The starting design is a 66-residue minibinder that lays its second and third helices against a response regulatory domain-containing protein from Paenibacillus. Every structure and outcome described here is a computer prediction, not a measurement.

Target: MLRVMIVDDEELAVQRLEMILSGIDDVEIGLASMNPQEAYDYARTHPVHLAFLDIAMPKINGLRLSTLLLELNPSISVVFVTGFDNYAIQAFDLNALDYLMKPVTLQRMLKTLDKARKR

Starting binder: SAAEETIRAIREAPRGDKELVKRLGNEFLDEHPEFAADRRRPGEGQKEPRRLFSELYRAWKEAMRR

Structure prediction before any mutation:
């Protein structure tokens, strides 16, 4: 059972990932949030195996949030989700599990989850 | 339209049939990549796909809760 969180400042982006992940049997969505601070607070008190983070979020961007989550628990797998290419190389430098271009599809998500299950 | 038909099918899904609701949601996402949620600009014509997706999600969420 993979407990996941979804963090993206765009409501429709959160909703799309929620719909995709809800169709996958061994995934439990622990948090779907538009607020990076809420995600950080959740991870302090709940187990999280996998975090889907939008990179281009205002105030606390996904790269910063990834650093904060990994400081709390280095075992969290981070997957960056973005609609813009200029962050892709930076995501690789943060030891992300995977990098997803928007719009995310079920088929592409299944590949990411295969990586998460092999850890 | 196909989007409106999917929304109607979700609303008409039997109470508790979560597998049907999950399948209808995934079929919509597979058939309509143009309803990506990474763009939000004011503008009535540019807001139409986002409005339809929001309606689908609301119907989907209500159906998944029942």
């Amino acid at each position: 059972m993979l407990r996941v969180m979804i963090v993206d400042d765009e409501e429709l982006a959160v909703q799309r990932l929620e719909m995709i992940l809800s169709g996958i049997d061994d995934v439990e969505i622990g948090l779907a949030s538009m607020n990076p601070q809420e995600a950080y607070d959740y991870a302090r008190t709940h187990p999280v195996h996998l975090a889907f983070l939008d990179i281009a979020m205002p105030k606390i961007n996904g790269l910063r949030l990834s650093t904060l989550l990994l400081e709390l628990n280095p075992s969290i797998s981070v997957v960056f989700v973005t609609g813009f290419d200029n962050y892709a190389i930076q995501a690789f430098d943060l030891n992300a599990l995977d990098y997803l271009m928007k719009p995310v599809t079920l088929q592409r998500m299944l590949k990411t989850l295969d990586k998460a299950r092999k850890r | 339209s196909a989007a409106e038909e999917t929304i109607r099918a979700i609303r008409e899904a039997p109470r508790g049939d979560k597998e049907l609701v999950k399948r209808l949601g995934n079929e919509f996402l597979d058939e309509h990549p143009e309803f990506a949620a990474d763009r939000r600009r004011p503008g009535e014509g540019q807001k139409e796909p986002r409005r339809l997706f929001s309606e689908l999600y609301r119907a989907w969420k209500e159906a998944m809760r029942r």

The site is mainly the target helix running from L12 to G23, with P103 and L106 alongside. The binder's L29, F53, L56, Y57 and W60 gather around target M19, while its Y57 and K61 make polar contacts with target E18. All mutations are in the binder, and each mutant is compared with the template, the best design up to that point.

What does D38G/R40F/L56A/K61E do?

Prediction: The mutant scores far below the template and cannot be placed reliably on the target. L56A shortens a side chain that rests on target M19, and K61E turns a salt bridge with target E18 into a pairing of like charges. Either could hurt, while D38 and R40 only graze the target, but the four effects cannot be separated.

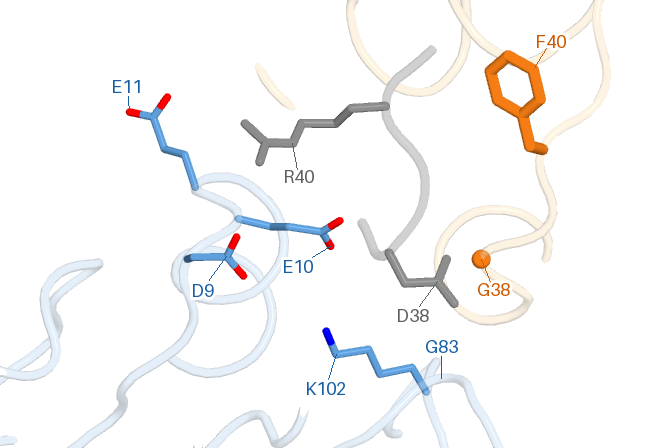
R40->F and D38->G, overlaid on the earlier design's pose near target D9, E10 and G83, with old side chains in gray, new ones in orange and target residues in blue. Only one of the repeated predictions is pictured each time, with dashes for its possible hydrogen bonds; the description keeps to bonds found in a majority of the models.

How does N26->Y fare?

Prediction: It is a poorer predicted binder. The asparagine in helix 2 only brushes the target, whereas tyrosine lies against target I20, G23 and L106 and hydrogen bonds to the I20 backbone. However, binder K22 loses target S22 and binder W60 loses target E18, which suggests that fitting the ring in disturbs the rest of the interface.

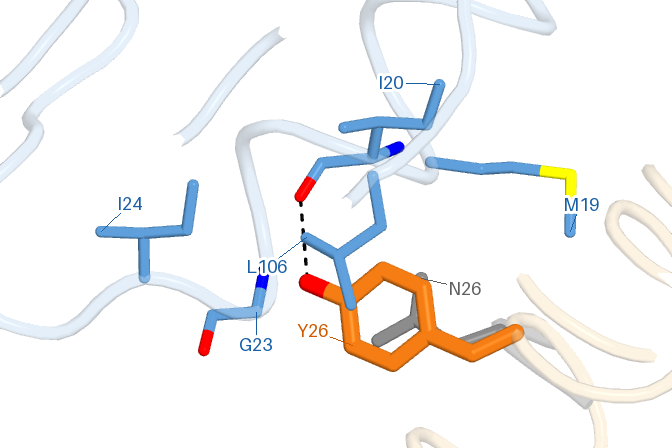
N26->Y beside target I20, G23 and L106.

What about Y57->F?

Prediction: The effect is strongly negative, and no dependable binding pose emerges. Y57, in helix 3, lies across target Q15, E18 and M19 and hydrogen bonds to E18. Phenylalanine keeps the ring and lacks only the hydroxyl, so that bond is probably an important anchor.

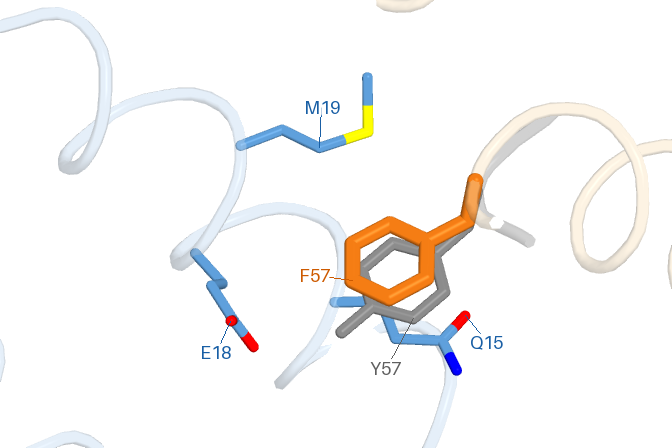
Y57->F with target Q15, E18 and M19.

What happens with R50->D?

Prediction: This mutant scores above the template and takes its place. Both side chains sit against target L12 from helix 3, so the contacts do not explain the gain. Shedding a positive charge on the same helical face as target R16 may help.

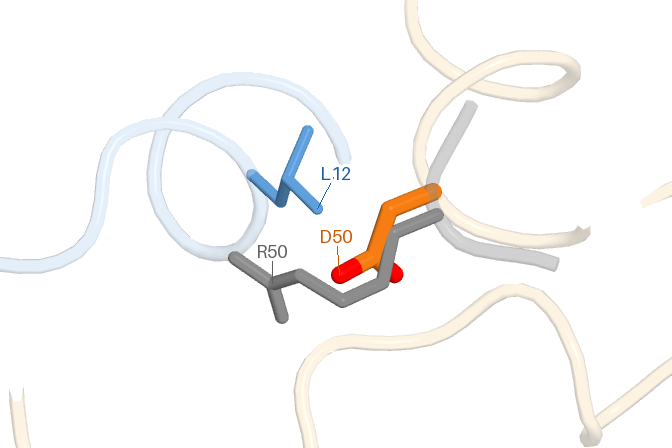
R50->D next to target L12.

What comes of G25->A?

Prediction: It is a better predicted binder and becomes the template, joining D50. Like the glycine, the alanine only skims target M19. Elsewhere, binder L29 gains a backbone hydrogen bond to target R16, and binder P33 settles against target P103. Alanine favors a helix more than glycine does, so it may steady helix 2.

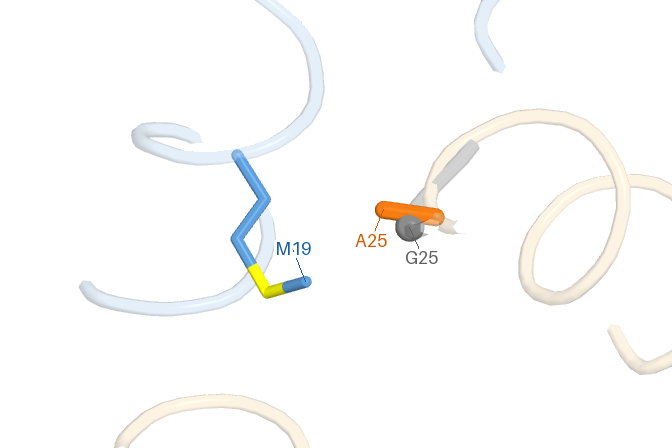
G25->A near target M19.

How does L29->M/A36->R/R40->H/F53->L compare?

Prediction: It falls far below the template, with no trustworthy placement on the target. In the template, L29 and F53 both cover target R16 and M19, A36 touches target L12, and R40 forms a salt bridge with target D54 while lying near the like charge of target K102. Reshaping two central hydrophobic residues is a plausible cause, though no mutation is isolated.

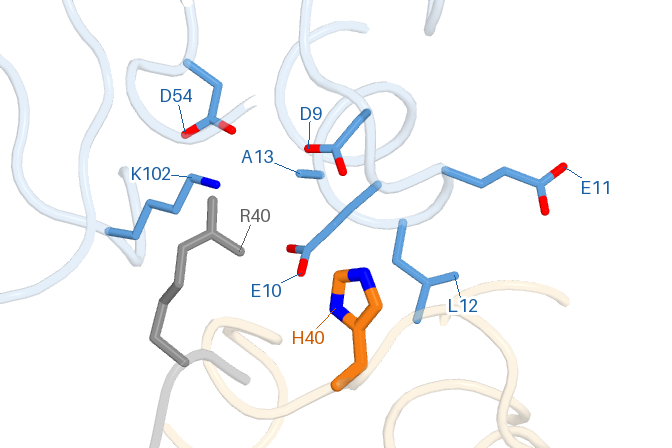
R40->H, overlaid on the earlier design's pose near target D9, E10, D54 and K102.

What is the effect of H32->Y?

Prediction: It is large and negative. The histidine in helix 2 makes only glancing contact with target R16, and the tyrosine finds no lasting partner. Binder K22 also slips off target S22, but these small changes do not account for so large a drop.

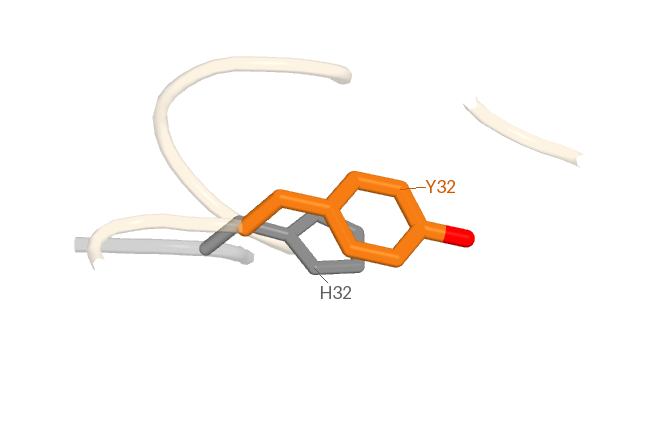
H32->Y, with no target residue close enough to draw.

What does L56->A do alone?

Prediction: The mutant is a much poorer predicted binder. Leucine reaches target M19 from helix 3, and alanine does not. Helix 2 suffers too, as binder K22 leaves target S22 and binder L29 and D30 lose hydrogen bonds to target R16 and L106. Hydrophobic bulk here seems to help seat both helices.

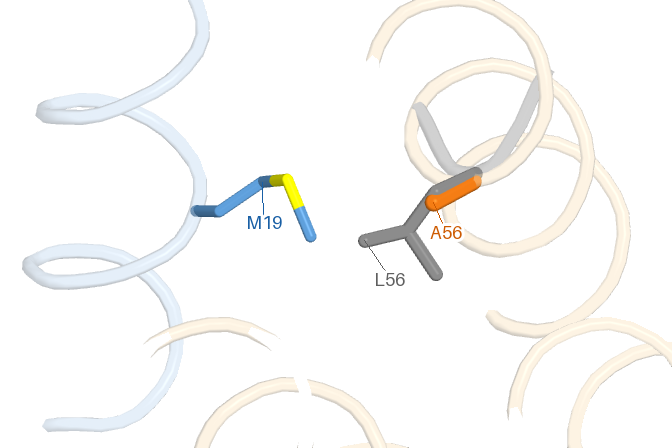
L56->A opposite target M19.

Where does P33->D land?

Prediction: It scores far below the template. The proline ring in helix 2 rests on target P103, which aspartate hardly reaches. Binder D38 and R39 pick up target A13 and P103, while K22 loses target S22 and D30 loses its bond to the target L106 backbone. In this setting, the swap appears to unsettle the helix.

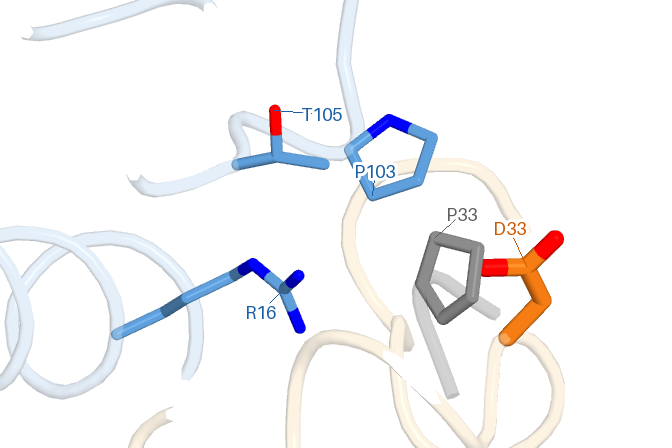
P33->D with target R16, P103 and T105.

How does N26->Y behave with A25 and D50 present?

Prediction: The effect is strongly negative. N26 now touches target L106, and tyrosine extends that to target I20 and G23, hydrogen bonding to both backbones. Yet binder K22, L29 and D30 lose their links to target S22, R16 and L106. The local gain again seems to cost contacts along the helix.

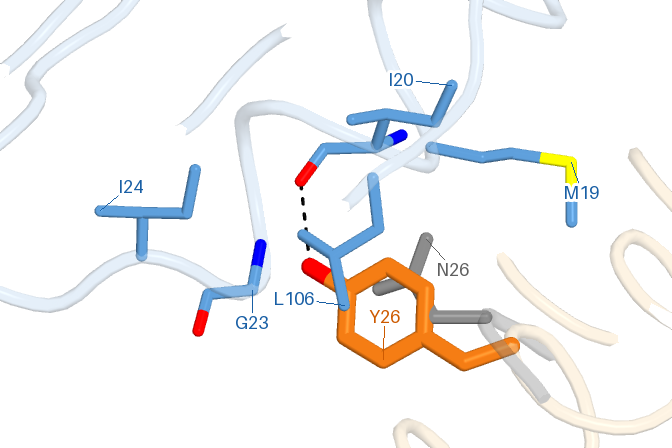
N26->Y among target I20, G23 and L106.

And N26->Y/P33->D together?

Prediction: The pair makes a much poorer predicted binder. Y26 still bonds to the target I20 backbone and touches I20, G23 and L106, but D33 gives up target P103 and finds nothing in return. Binder K22 loses target S22, and separating the like charges of binder E19 and target D25 is evidently not enough to compensate.

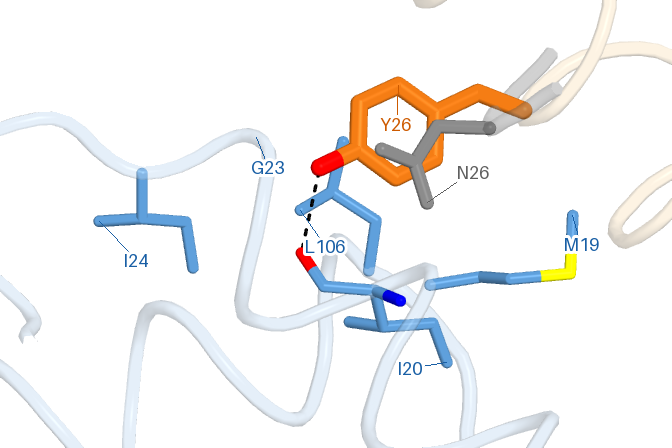
N26->Y from the double mutant, with target I20, G23 and L106.

What does E5->R/N26->Y/P33->D/L56->F give?

Prediction: It scores above the template, and all four mutations carry forward. The binder shifts on the target. Y26 bonds to the target I20 backbone and lies against I20 and L106, D33 trades target P103 for a salt bridge with R16, and F56 takes over the contact with target M19. Binder L29 gains target I20 but loses its bond to R16, K22 leaves target S22, and E19 moves away from target D25.

Only E5->R and L56->F distinguish this from the previous mutant. Position 5, in helix 1, has no lasting target contact with either side chain, so the likelier explanation is that the larger F56 supports a pose that suits Y26 and D33. Neither mutation is tested alone, however.

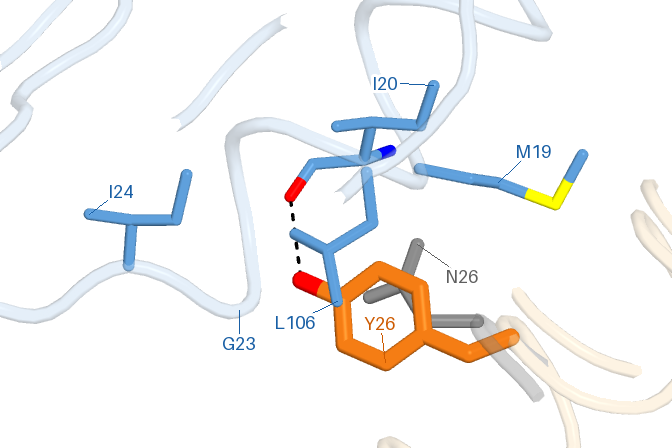
N26->Y from the quadruple mutant, with target I20, G23 and L106.

What follows from R40->K/P42->R?

Prediction: The effect is positive, and this becomes the template. Neither position holds a steady contact with the target before or after, so the interface offers no explanation. Replacing proline could alter the local backbone, but the two mutations cannot be credited separately.

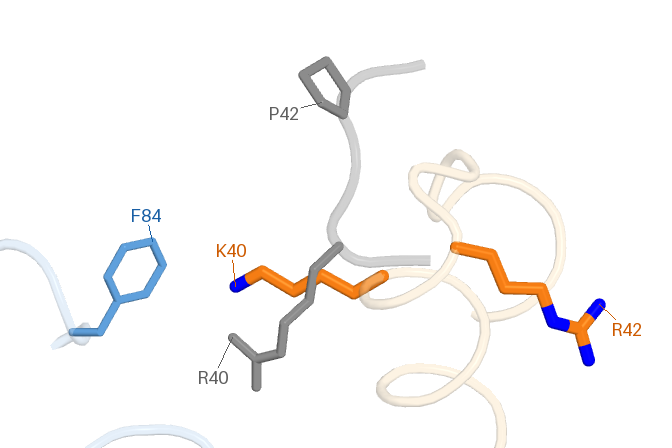
R40->K and P42->R, with target F84.

How does K22->D/D50->G/F53->Y/K61->P do?

Prediction: It scores far lower and has no reliable pose. All four positions touch the target in the template: K22 bonds to the G23 backbone, D50 meets L12, F53 spans L12, Q15, R16 and M19, and K61 pairs with E18. Glycine and proline may also weaken helix 3, leaving several possible causes.

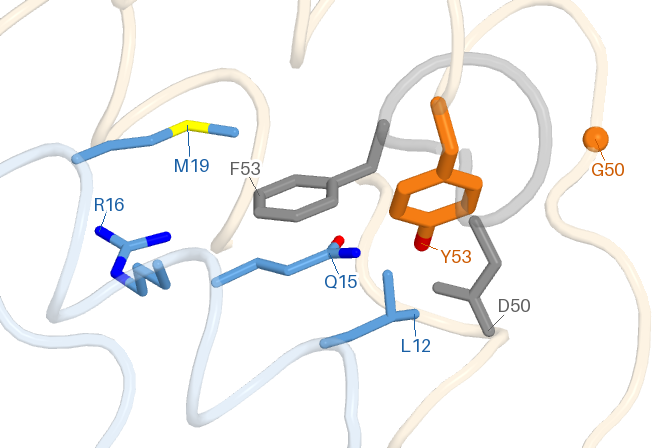
F53->Y and D50->G with target L12, Q15, R16 and M19.

What about K18->R/A37->E?

Prediction: The mutant is about level with the template, which stays. Old and new side chains at both helix 2 positions lack any persistent target contact, consistent with a neutral result.

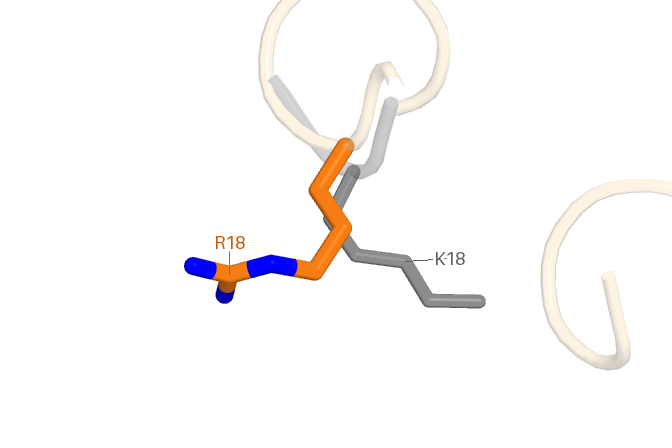
K18->R, with no target residue near enough to show.

What does F53->Y do by itself?

Prediction: It is a far poorer predicted binder, with no convincing placement. F53 sits at the center of the interface against target L12, Q15, R16 and M19. An added hydroxyl probably has no room or no polar partner there. This mutation alone could account for the drop in the earlier mutant containing it.

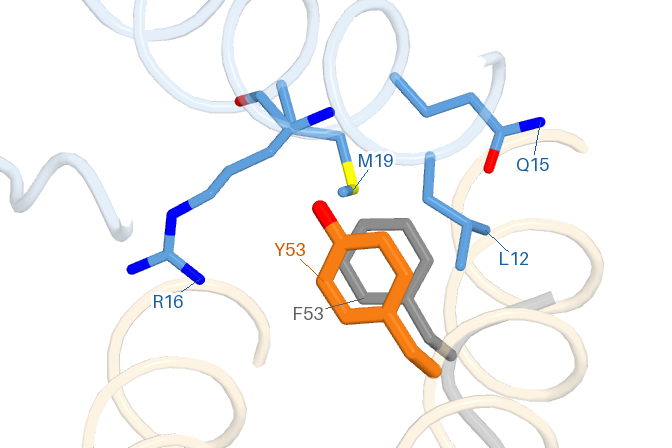
F53->Y facing target L12, Q15, R16 and M19.

How does D50->E turn out?

Prediction: The effect is negligible, and D50 stays. Glutamate keeps both the negative charge and the contact with target L12, so the exact length of the acidic side chain seems unimportant.

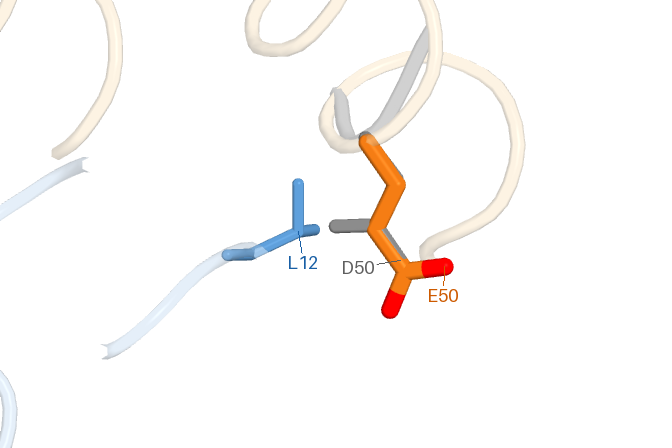
D50->E beside target L12.

What happens with K22->R?

Prediction: It scores about the same, and K22 is retained. Arginine still touches target G23 but lacks lysine's hydrogen bond to its backbone, suggesting that this bond at the edge of the site contributes little.

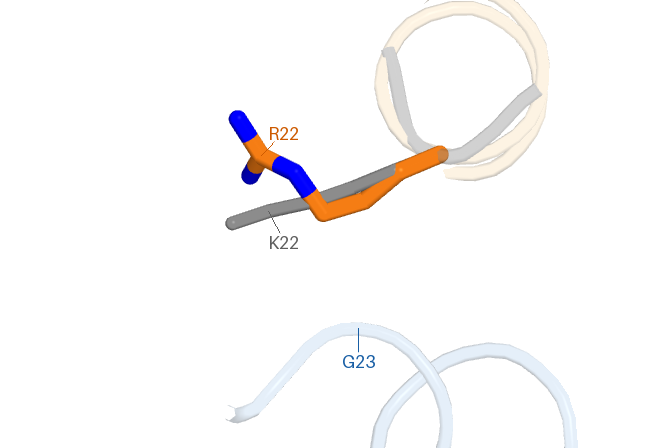
K22->R next to target G23.

And Y26->F?

Prediction: The effect is strongly negative. Phenylalanine keeps target I20 and L106 and adds M19, but cannot hydrogen bond to the I20 backbone. Binder F53 also loses target M19, and Y57 no longer lies against target E18 and M19. The hydroxyl probably holds the ring where it does not interfere with helix 3.

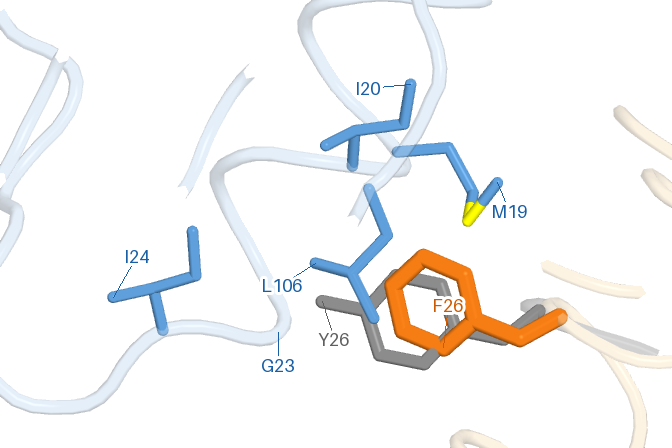
Y26->F with target M19, I20 and L106.

The best design overall is the template reached with R40->K/P42->R. It carries E5->R/G25->A/N26->Y/P33->D/R40->K/P42->R/R50->D/L56->F, is a far better predicted binder than the start, and has a confidently modelled interface.

Final binder: SAAERTIRAIREAPRGDKELVKRLAYEFLDEHDEFAADRKRRGEGQKEPDRLFSEFYRAWKEAMRR

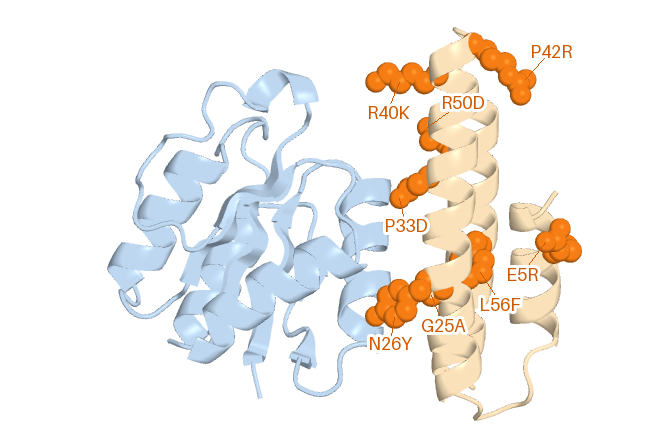
The final complex, with the target in pale blue, the binder in pale orange and side chains that differ from the start as orange spheres.

The predictions favor a binder that surrounds target M19 with large hydrophobic side chains, here L29, F53, F56, Y57 and W60. Around that core they favor specific polar partners: tyrosine at 57 for target E18 and, in the final pose, tyrosine at 26 for the target I20 backbone. Binder K61 and D33 add salt bridges to target E18 and R16, though their individual value is not established. Y26 and D33 are favored only in the mutants that also carry F56 and R5.

Away from the core, the predictions prefer alanine to glycine at binder position 25, accept either acid at 50, where aspartate beats arginine, and accept lysine or arginine at 22. They argue against shrinking position 56 to alanine, placing tyrosine at 32 or 53, and removing the hydroxyl from Y26 or Y57.